# Editing a nanobody against HypA

Target, the hydrogenase maturation factor HypA from Cyanophyceae: MHELSLMDAVREQALEQAALHGAGRITAITLRVGSLAGVEIEALRLAHTVVMAGTIAAGSRLEIEAVSSECLCAACEQPFAARDGCCECPRCGRISRELLRGRELQLTSLDLD

Starting nanobody, numbered sequentially: QVQLVQSGGGLVQAGGSLRLSCAASVRGLIVQDMGWYRQAPGKQRELVADISRGGITEYADSGKGRFTISRDNAKNTVYLQMNRLKPEDTAVYYCHAIVYDGIRIRAWGQGTQVTVSS

The predicted pose of the binder on its target:
Amino acid sequence: MHELSLMDAVREQALEQAALHGAGRITAITLRVGSLAGVEIEALRLAHTVVMAGTIAAGSRLEIEAVSSECLCAACEQPFAARDGCCECPRCGRISRELLRGRELQLTSLDLD
Amino acid sequence: QVQLVQSGGGLVQAGGSLRLSCAASVRGLIVQDMGWYRQAPGKQRELVADISRGGITEYADSGKGRFTISRDNAKNTVYLQMNRLKPEDTAVYYCHAIVYDGIRIRAWGQGTQVTVSS
Repeated sequence: MHELSLMDAVREQALEQAALHGAGRITAITLRVGSLAGVEIEALRLAHTVVMAGTIAAGSRLEIEAVSSECLCAACEQPFAARDGCCECPRCGRISRELLRGRELQLTSLDLD
Repeated sequence: QVQLVQSGGGLVQAGGSLRLSCAASVRGLIVQDMGWYRQAPGKQRELVADISRGGITEYADSGKGRFTISRDNAKNTVYLQMNRLKPEDTAVYYCHAIVYDGIRIRAWGQGTQVTVSS
């Protein structure tokens, strides 16, 4: 559902890039995905299979580069690793509202044939 | 369009030599890394050698000391000199090239068979 809509956007971007390069096939797609991007990795893999069917990306590999989440504690002025989607600072216990990374969902690489 | 055309390869006796070539045809883009992978029947494609635009090389252990990668940036062409070939080097050799055009694009050549007989 959510992953299907995200993968539809990836397909549009990938097909546009393949057309710009005159490619006949897309053999691999690489996505950078943050741990707080709100996606389930296995659902994303299923969406890839469904969404790319019937296109030049059918049968392509999906490579996922996972990005761990990091928050900034404003009180301590120090970054810390988010745990289980929680931005609670381990030093002072405050909940951080500033995410430095972890919400990425972006197409970073294509393998073209 | 990024297109790779491979040449060279073929059948050679053990101890012999072959030179592979791969020319990248690009339009308005700078070719970054180039190199070769190989794939033997029933095995996964594996790195053989890679070379950056600046000439920094990387070799897989299997060919280190026997294989030399080089490139001609003016022609966007990469070469693999393979010496003292062994039957274990028998595989399809694929060149690749990387360009950046908003994202990283990796293009693959069509592959060329190298067969080393004893």

All structures and binding effects here are predictions from computed models, not measurements.

Round 1. L29P+D101G+I105P edits the starting design, which is the first template. Binder Leu29 in CDR1 grazes target His21. In CDR3, Asp101 hydrogen-bonds to that histidine, and Ile105 lies against target His21, Leu110 and Leu112. With these edits, predicted affinity falls sharply. No reliable pose emerges, possibly because proline and glycine disturb the shape of the loops.

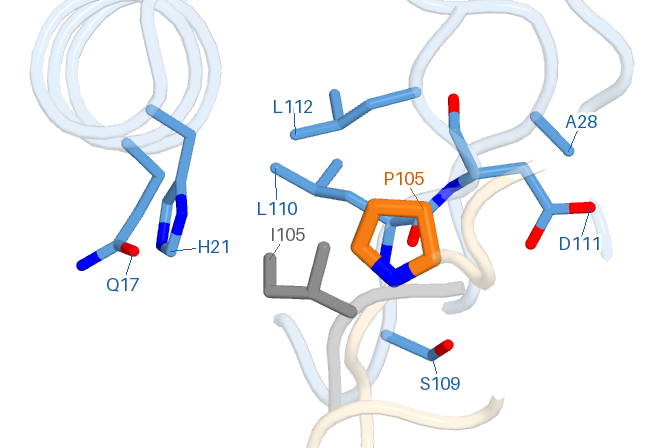
I105P, overlaid on the template's pose near target His21, Leu110 and Leu112, with the old side chain gray, the new one orange and target residues blue. Dashes in these pictures mark polar contacts in a single prediction; only those that persist from model to model count as bonds in the text.

Round 2. V31I+V99R replaces two binder valines that have no steady target contact. Modeling suggests that the binder gains affinity, and this variant becomes the template. Arg99 hydrogen-bonds to target His21, probably thanks to its longer reach, while Ile31 stays off the interface. Among other shifts, binder Arg104 gains a salt bridge to target Glu65.

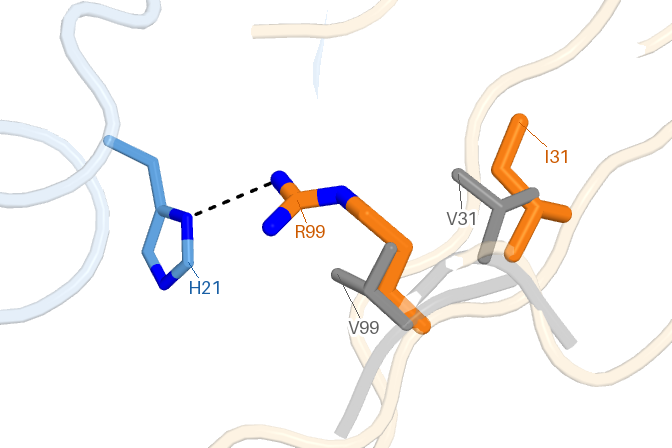
V99R and V31I, with target His21.

Round 3. R104Y+I105L changes binder Arg104, which bridges to target Glu65 and pairs backbones with target Thr108 and Leu110, and binder Ile105, which touches target His21 and Leu112. The pair seems to hurt predicted binding badly. The model cannot place the binder with confidence, perhaps because leucine supports an extended strand less well than β-branched isoleucine.

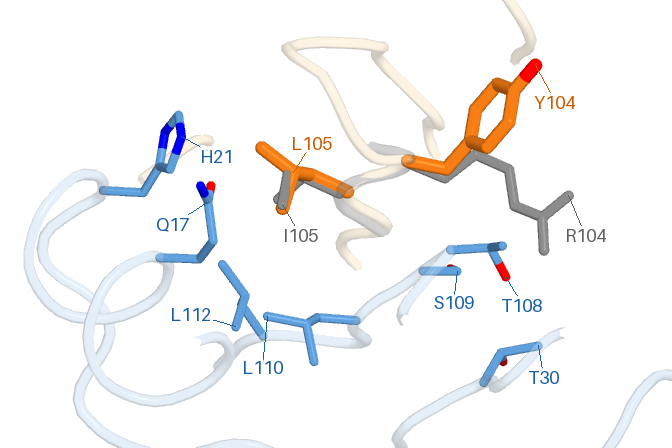
R104Y and I105L, with target His21, Thr108, Ser109, Leu110 and Leu112.

Round 4. R99V+R106K alters binder Arg99, the partner of target His21, and binder Arg106, which rests on target Asp111 and pairs backbones with target Leu110 and Leu112. Carrying these edits, the binder is expected to attach less firmly. Lys106 keeps the arginine's contacts, whereas Val99 only brushes the histidine, so the lost hydrogen bond is the likelier cause.

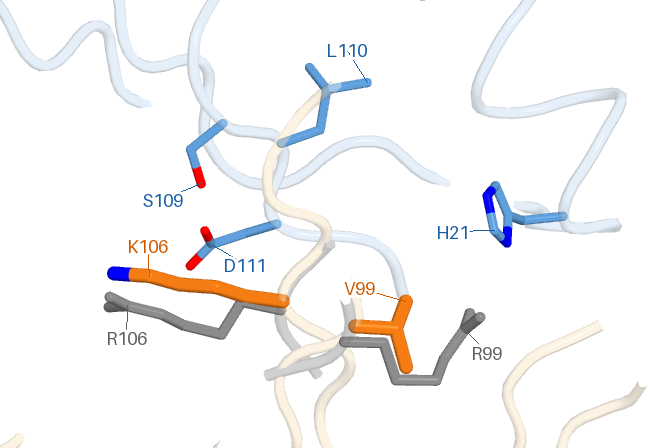
R106K and R99V, with target His21, Leu110 and Asp111.

Round 5. R99P+R104I+I105L replaces the binder arginines that bond to target His21 and Glu65, and the isoleucine beside target Leu112. Predicted binding trails far behind the template's. No trustworthy pose results. Neither proline nor isoleucine can supply an arginine's polar contacts, which may contribute.

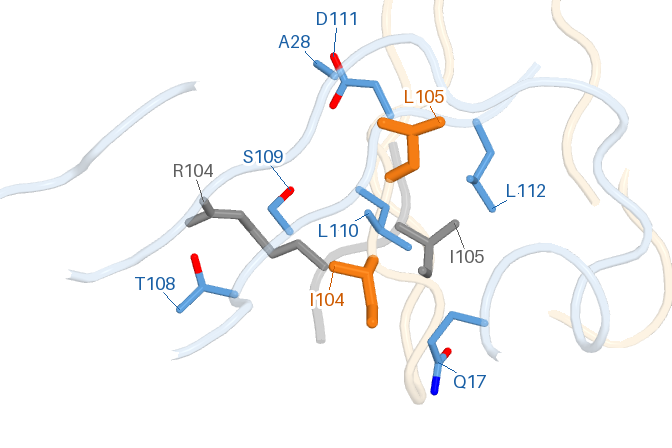
R104I and I105L, overlaid on the template's pose along target Thr108 to Leu112.

Round 6. R99P+I103K+R106Q changes binder Ile103, nestled among target Gln17, Leu107, Thr108 and Leu110, along with the arginines that touch target His21 and Asp111. With these edits, computed affinity drops steeply. The pose is uncertain. A charged lysine among leucines and a proline in the loop are both plausible causes.

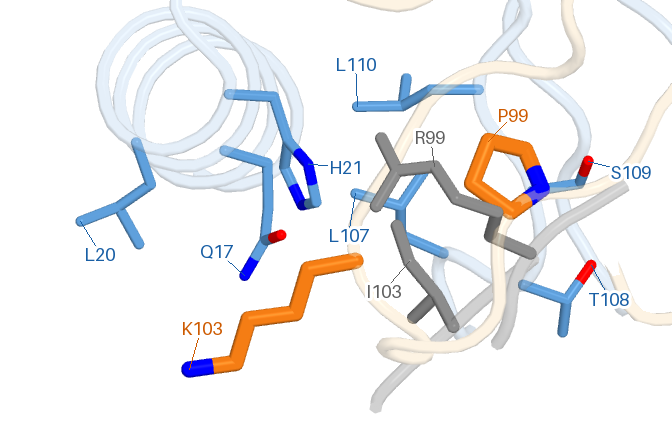
I103K and R99P, overlaid on the template's pose near target Gln17, His21, Leu107 and Leu110.

Round 7. I103F+I105V resizes two binder isoleucines, the first against target Leu107 and Leu110 and the second against target His21 and Leu112. Modeling suggests a large loss of affinity and finds no convincing pose. Both replacements are hydrophobic, so shape probably matters as well as nonpolar character.

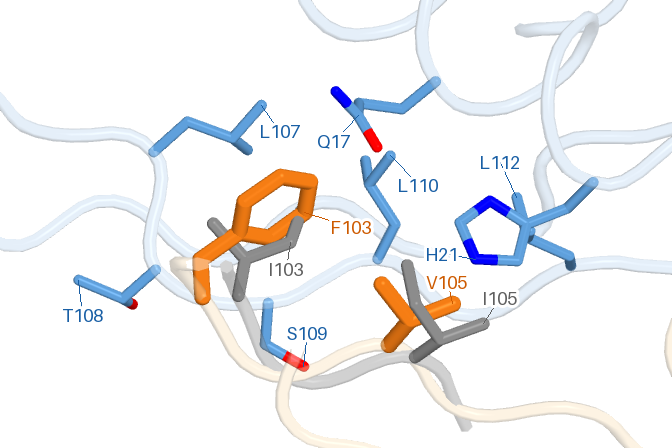
I103F and I105V, with target Gln17, His21, Leu107, Leu110 and Leu112.

Round 8. I103L+A107P edits binder Ile103, which contacts target Leu107 and Leu110, and binder Ala107, which just reaches target Leu112. The combination seems very harmful to predicted binding. The binder has no settled placement. Proline may distort the backbone pairing next door, though the leucine could also be responsible.

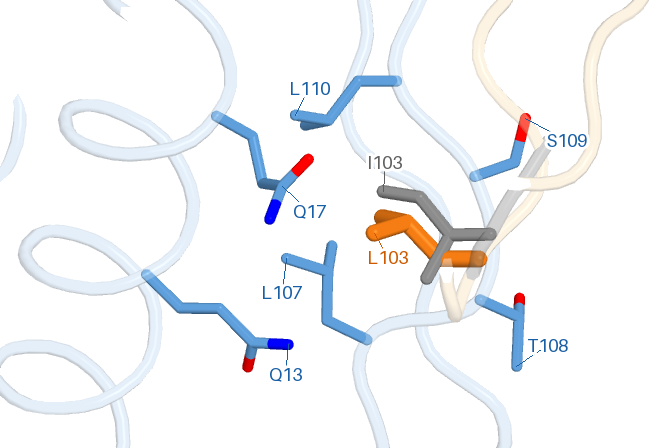
I103L, with target Gln17, Leu107, Thr108 and Leu110.

Round 9. D101Y+R104Y replaces binder Asp101, hydrogen-bonded to target His21, and binder Arg104, bonded to target Glu65 and Ser109. Carrying both tyrosines, the binder is predicted to hold less firmly. Tyr101 still touches the histidine and Tyr104 keeps the backbone pairing. The salt bridge and two hydrogen bonds disappear, however, which may account for the decline.

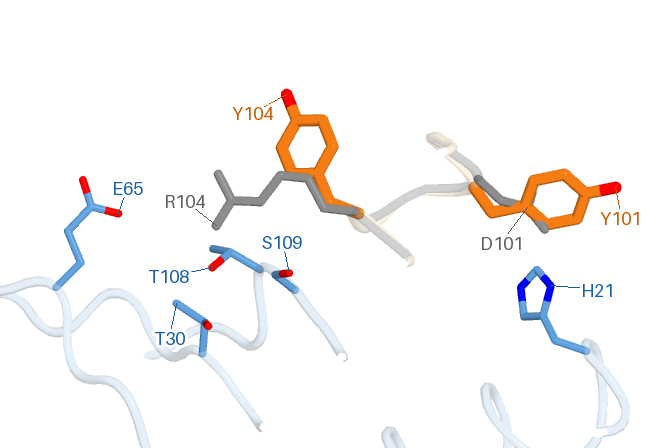
R104Y and D101Y, with target His21, Glu65 and Ser109.

Round 10. L29F+R104E+A107W changes three binder residues: Leu29, now without steady contact, Arg104, bridged to target Glu65, and Ala107, at the edge of target Leu112. Predicted binding surpasses the template's, and the variant takes its place. Phe29 and Trp107 both lie against target His21, and the tryptophan also covers target Leu112. Glu104 loses the salt bridge but preserves the backbone pairing. The added aromatic packing plausibly outweighs that loss, although no edit is tested alone.

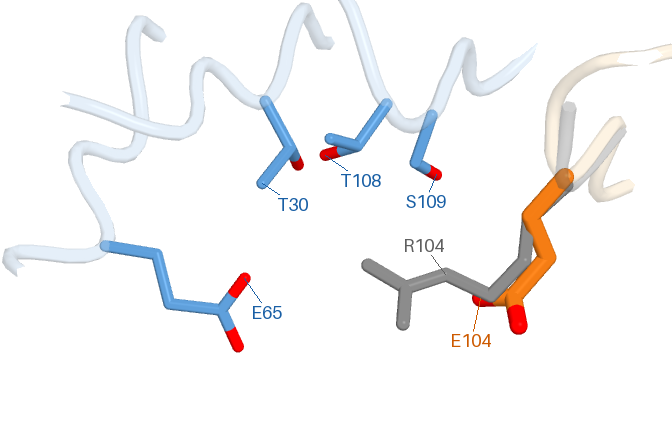
R104E, with target Thr30, Glu65, Thr108 and Ser109.

Round 11. D101G+I103L+R106V alters binder residues that touch target His21, Leu107 and Asp111, respectively. With these edits, predicted affinity falls a long way. There is no dependable pose to explain it. Both variants containing I103L fare poorly, which hints that isoleucine's branching matters but does not isolate it.

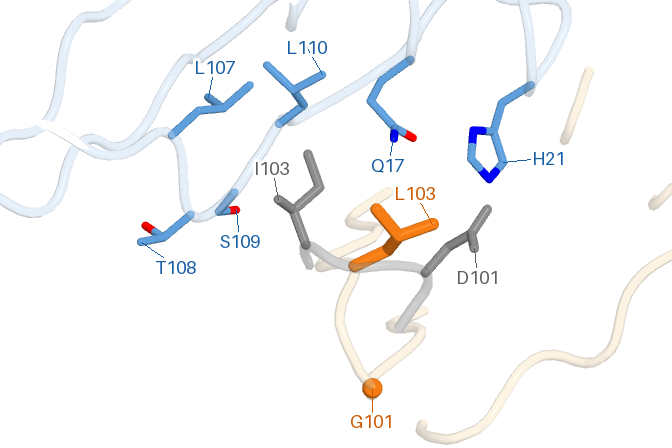
I103L and D101G, overlaid on the template's pose near target Gln17, His21 and Leu107.

Round 12. F29H+R99Y+I105T changes three binder residues around target His21, the last of which also meets target Leu110 and Leu112. Modeling suggests that the binder loses much of its affinity. Its position is unresolved. Polar threonine may suit the leucines poorly, and tyrosine may not reproduce the arginine's hydrogen bond.

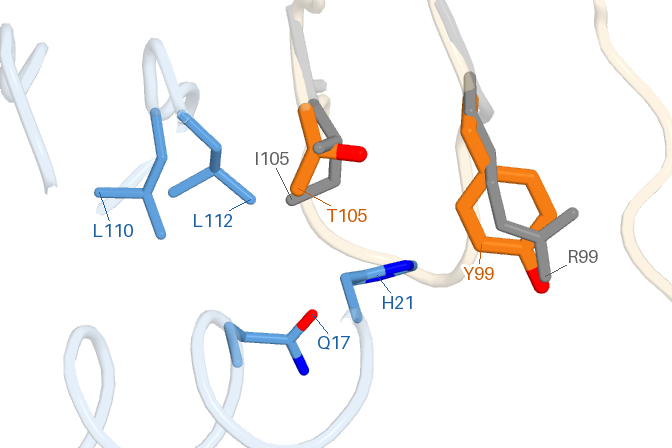
I105T and R99Y, with target Gln17, His21, Leu110 and Leu112.

Round 13. F29A+R99N shortens binder Phe29 and Arg99, both in contact with target His21. The edits seem to weaken predicted binding greatly. Ala29 makes no steady contact and Asn99 hardly reaches the histidine. Binder Trp107 picks up target Ala23 and Asp113, but this apparently does not compensate.

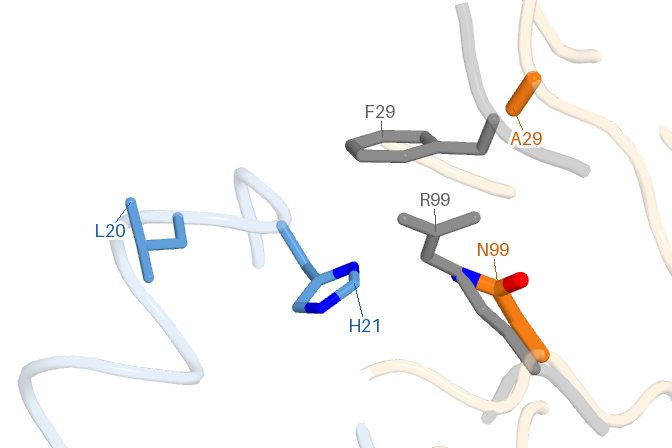
R99N and F29A, with target Leu20 and His21.

Round 14. D101N+I105F edits binder Asp101, resting on target His21, and binder Ile105, against target His21, Leu110 and Leu112. Carrying these edits, the binder is expected to attach about as firmly, and the template stays. Phe105 keeps those contacts and adds target Gln17, while Asn101 loses touch with the target. The gain and loss may cancel.

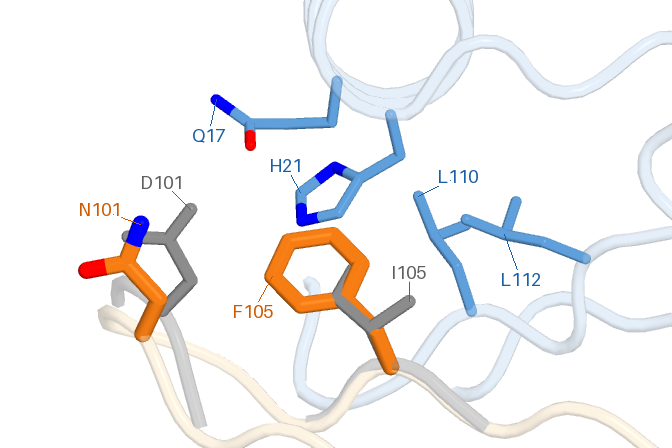
I105F and D101N, with target Gln17, His21, Leu110 and Leu112.

Round 15. I56S+D101S replaces binder Ile56, a CDR2 residue with no steady contact, and binder Asp101, which leans on target His21. Predicted binding exceeds the template's, so both edits are carried forward. Ser101 forms hydrogen bonds with target Gln17, one involving backbone. Ser56 stays off the interface, making the small hydroxyl side chain at 101 the likelier contributor.

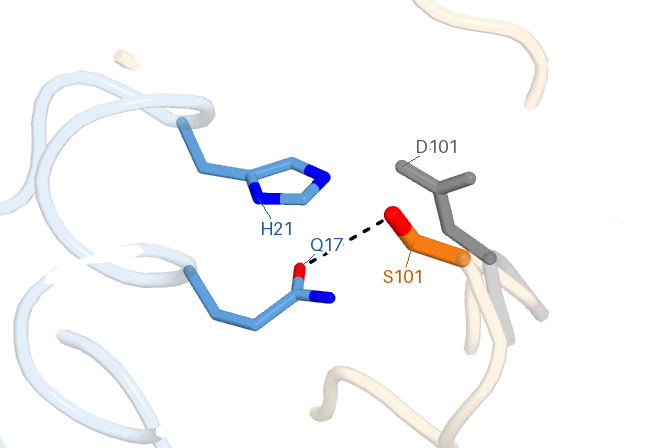
D101S, with target Gln17 and His21.

Round 16. E104Y+I105M+W107N changes binder Glu104, beside target Ser109, and binder Ile105 and Trp107, both against target His21 and Leu112. With these edits, modeled affinity drops sharply. No credible pose is found. Flexible methionine and small, polar asparagine may be unable to maintain the hydrophobic packing.

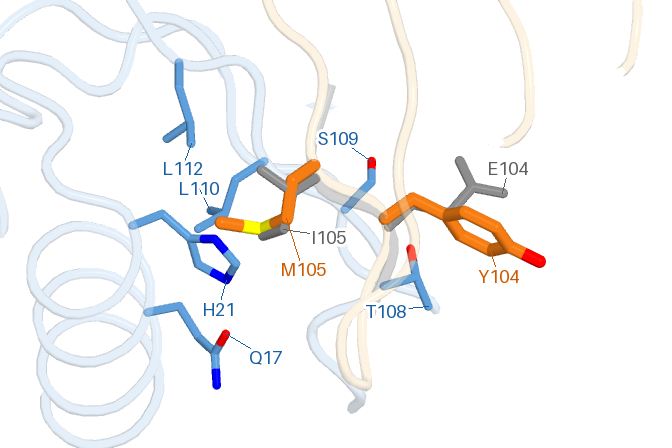
I105M and E104Y, with target His21, Ser109, Leu110 and Leu112.

Round 17. I30S+E58D edits binder residues in CDR1 and CDR2 that lack steady target contacts. Modeling suggests that the binder retains its affinity, and the template is unchanged. Neither new residue engages the target, which probably explains the lack of effect.

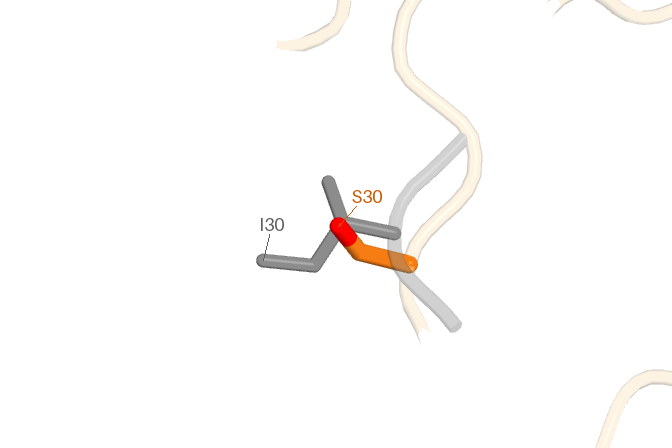
I30S, with no target residue close enough to draw.

Round 18. G28F+I30S changes binder Gly28 and Ile30, neither in lasting contact with the target. The pair seems not to matter for predicted binding and is not kept. Unlike its neighbor Phe29, binder Phe28 finds no partner, suggesting that the value of a ring depends on its position.

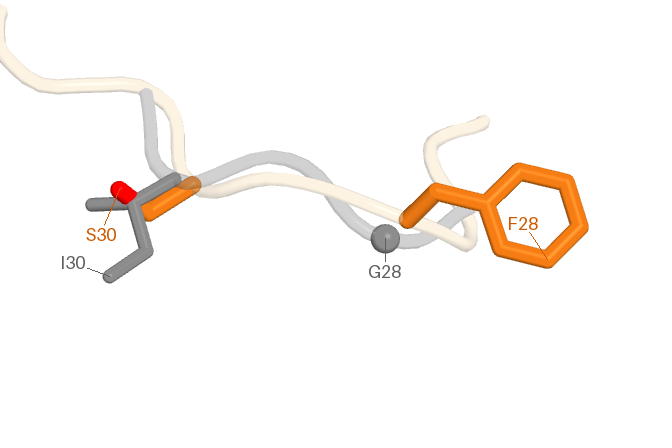
G28F and I30S, with no target residue in drawing range.

Round 19. S101A+E104D+R106Y alters binder Ser101, bonded to target Gln17, binder Glu104, against target Ser109, and binder Arg106, now salt-bridged to target Asp111. Carrying these edits, the binder is predicted to attach far less firmly. No clear pose emerges. Losing the hydroxyl and the positive charge may both matter, as may aspartate's low preference for strands.

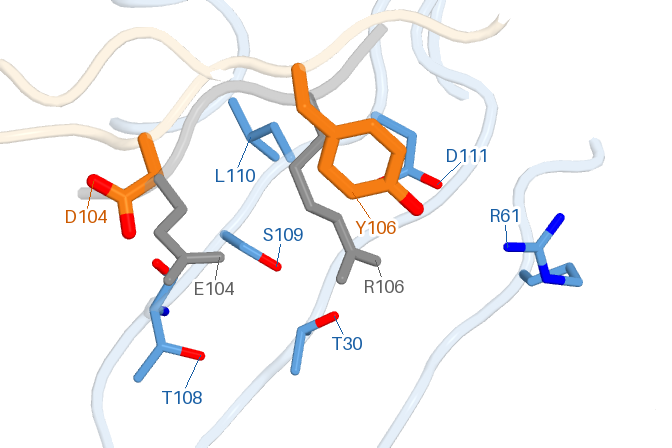
R106Y and E104D, overlaid on the template's pose near target Thr108, Ser109 and Asp111.

The best design comes from round 15 and carries L29F+V31I+I56S+V99R+D101S+R104E+A107W. It is predicted to bind far better than the start, with a confidently modeled interface.

Final sequence: QVQLVQSGGGLVQAGGSLRLSCAASVRGFIIQDMGWYRQAPGKQRELVADISRGGSTEYADSGKGRFTISRDNAKNTVYLQMNRLKPEDTAVYYCHAIRYSGIEIRWWGQGTQVTVSS

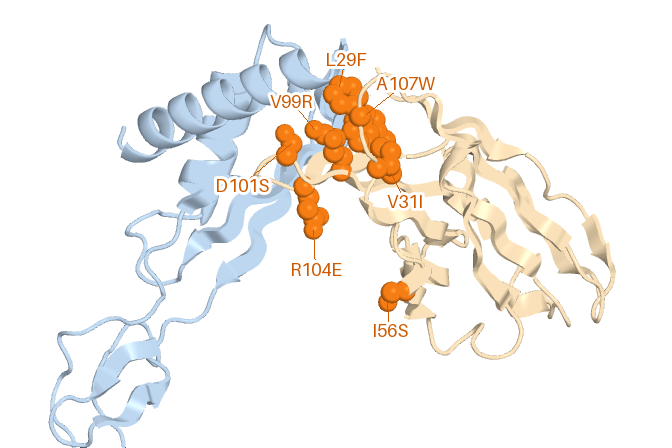
The final complex, with the target pale blue, the binder pale orange and side chains that differ from the start as orange spheres.

The predictions favor a binder whose CDR3 runs alongside the target strand from Thr108 to Leu112, paired through the backbones of binder positions 104 and 106. Position 104 accepts arginine or glutamate, while arginine at 106 complements target Asp111, as does a hydrogen bond from binder Trp108. Hydrophobic side chains cover the target's leucines: isoleucine at binder 103, isoleucine or phenylalanine at 105, and tryptophan at 107.

On the target helix, the models favor surrounding His21 with aromatic rings at binder 29 and 107 and a long hydrogen-bonding arginine at 99, while serine at 101 meets target Gln17. They argue against prolines in CDR3, polar or charged residues at 103 and 105, and short side chains at 29 and 99, although all of this evidence comes from combined edits.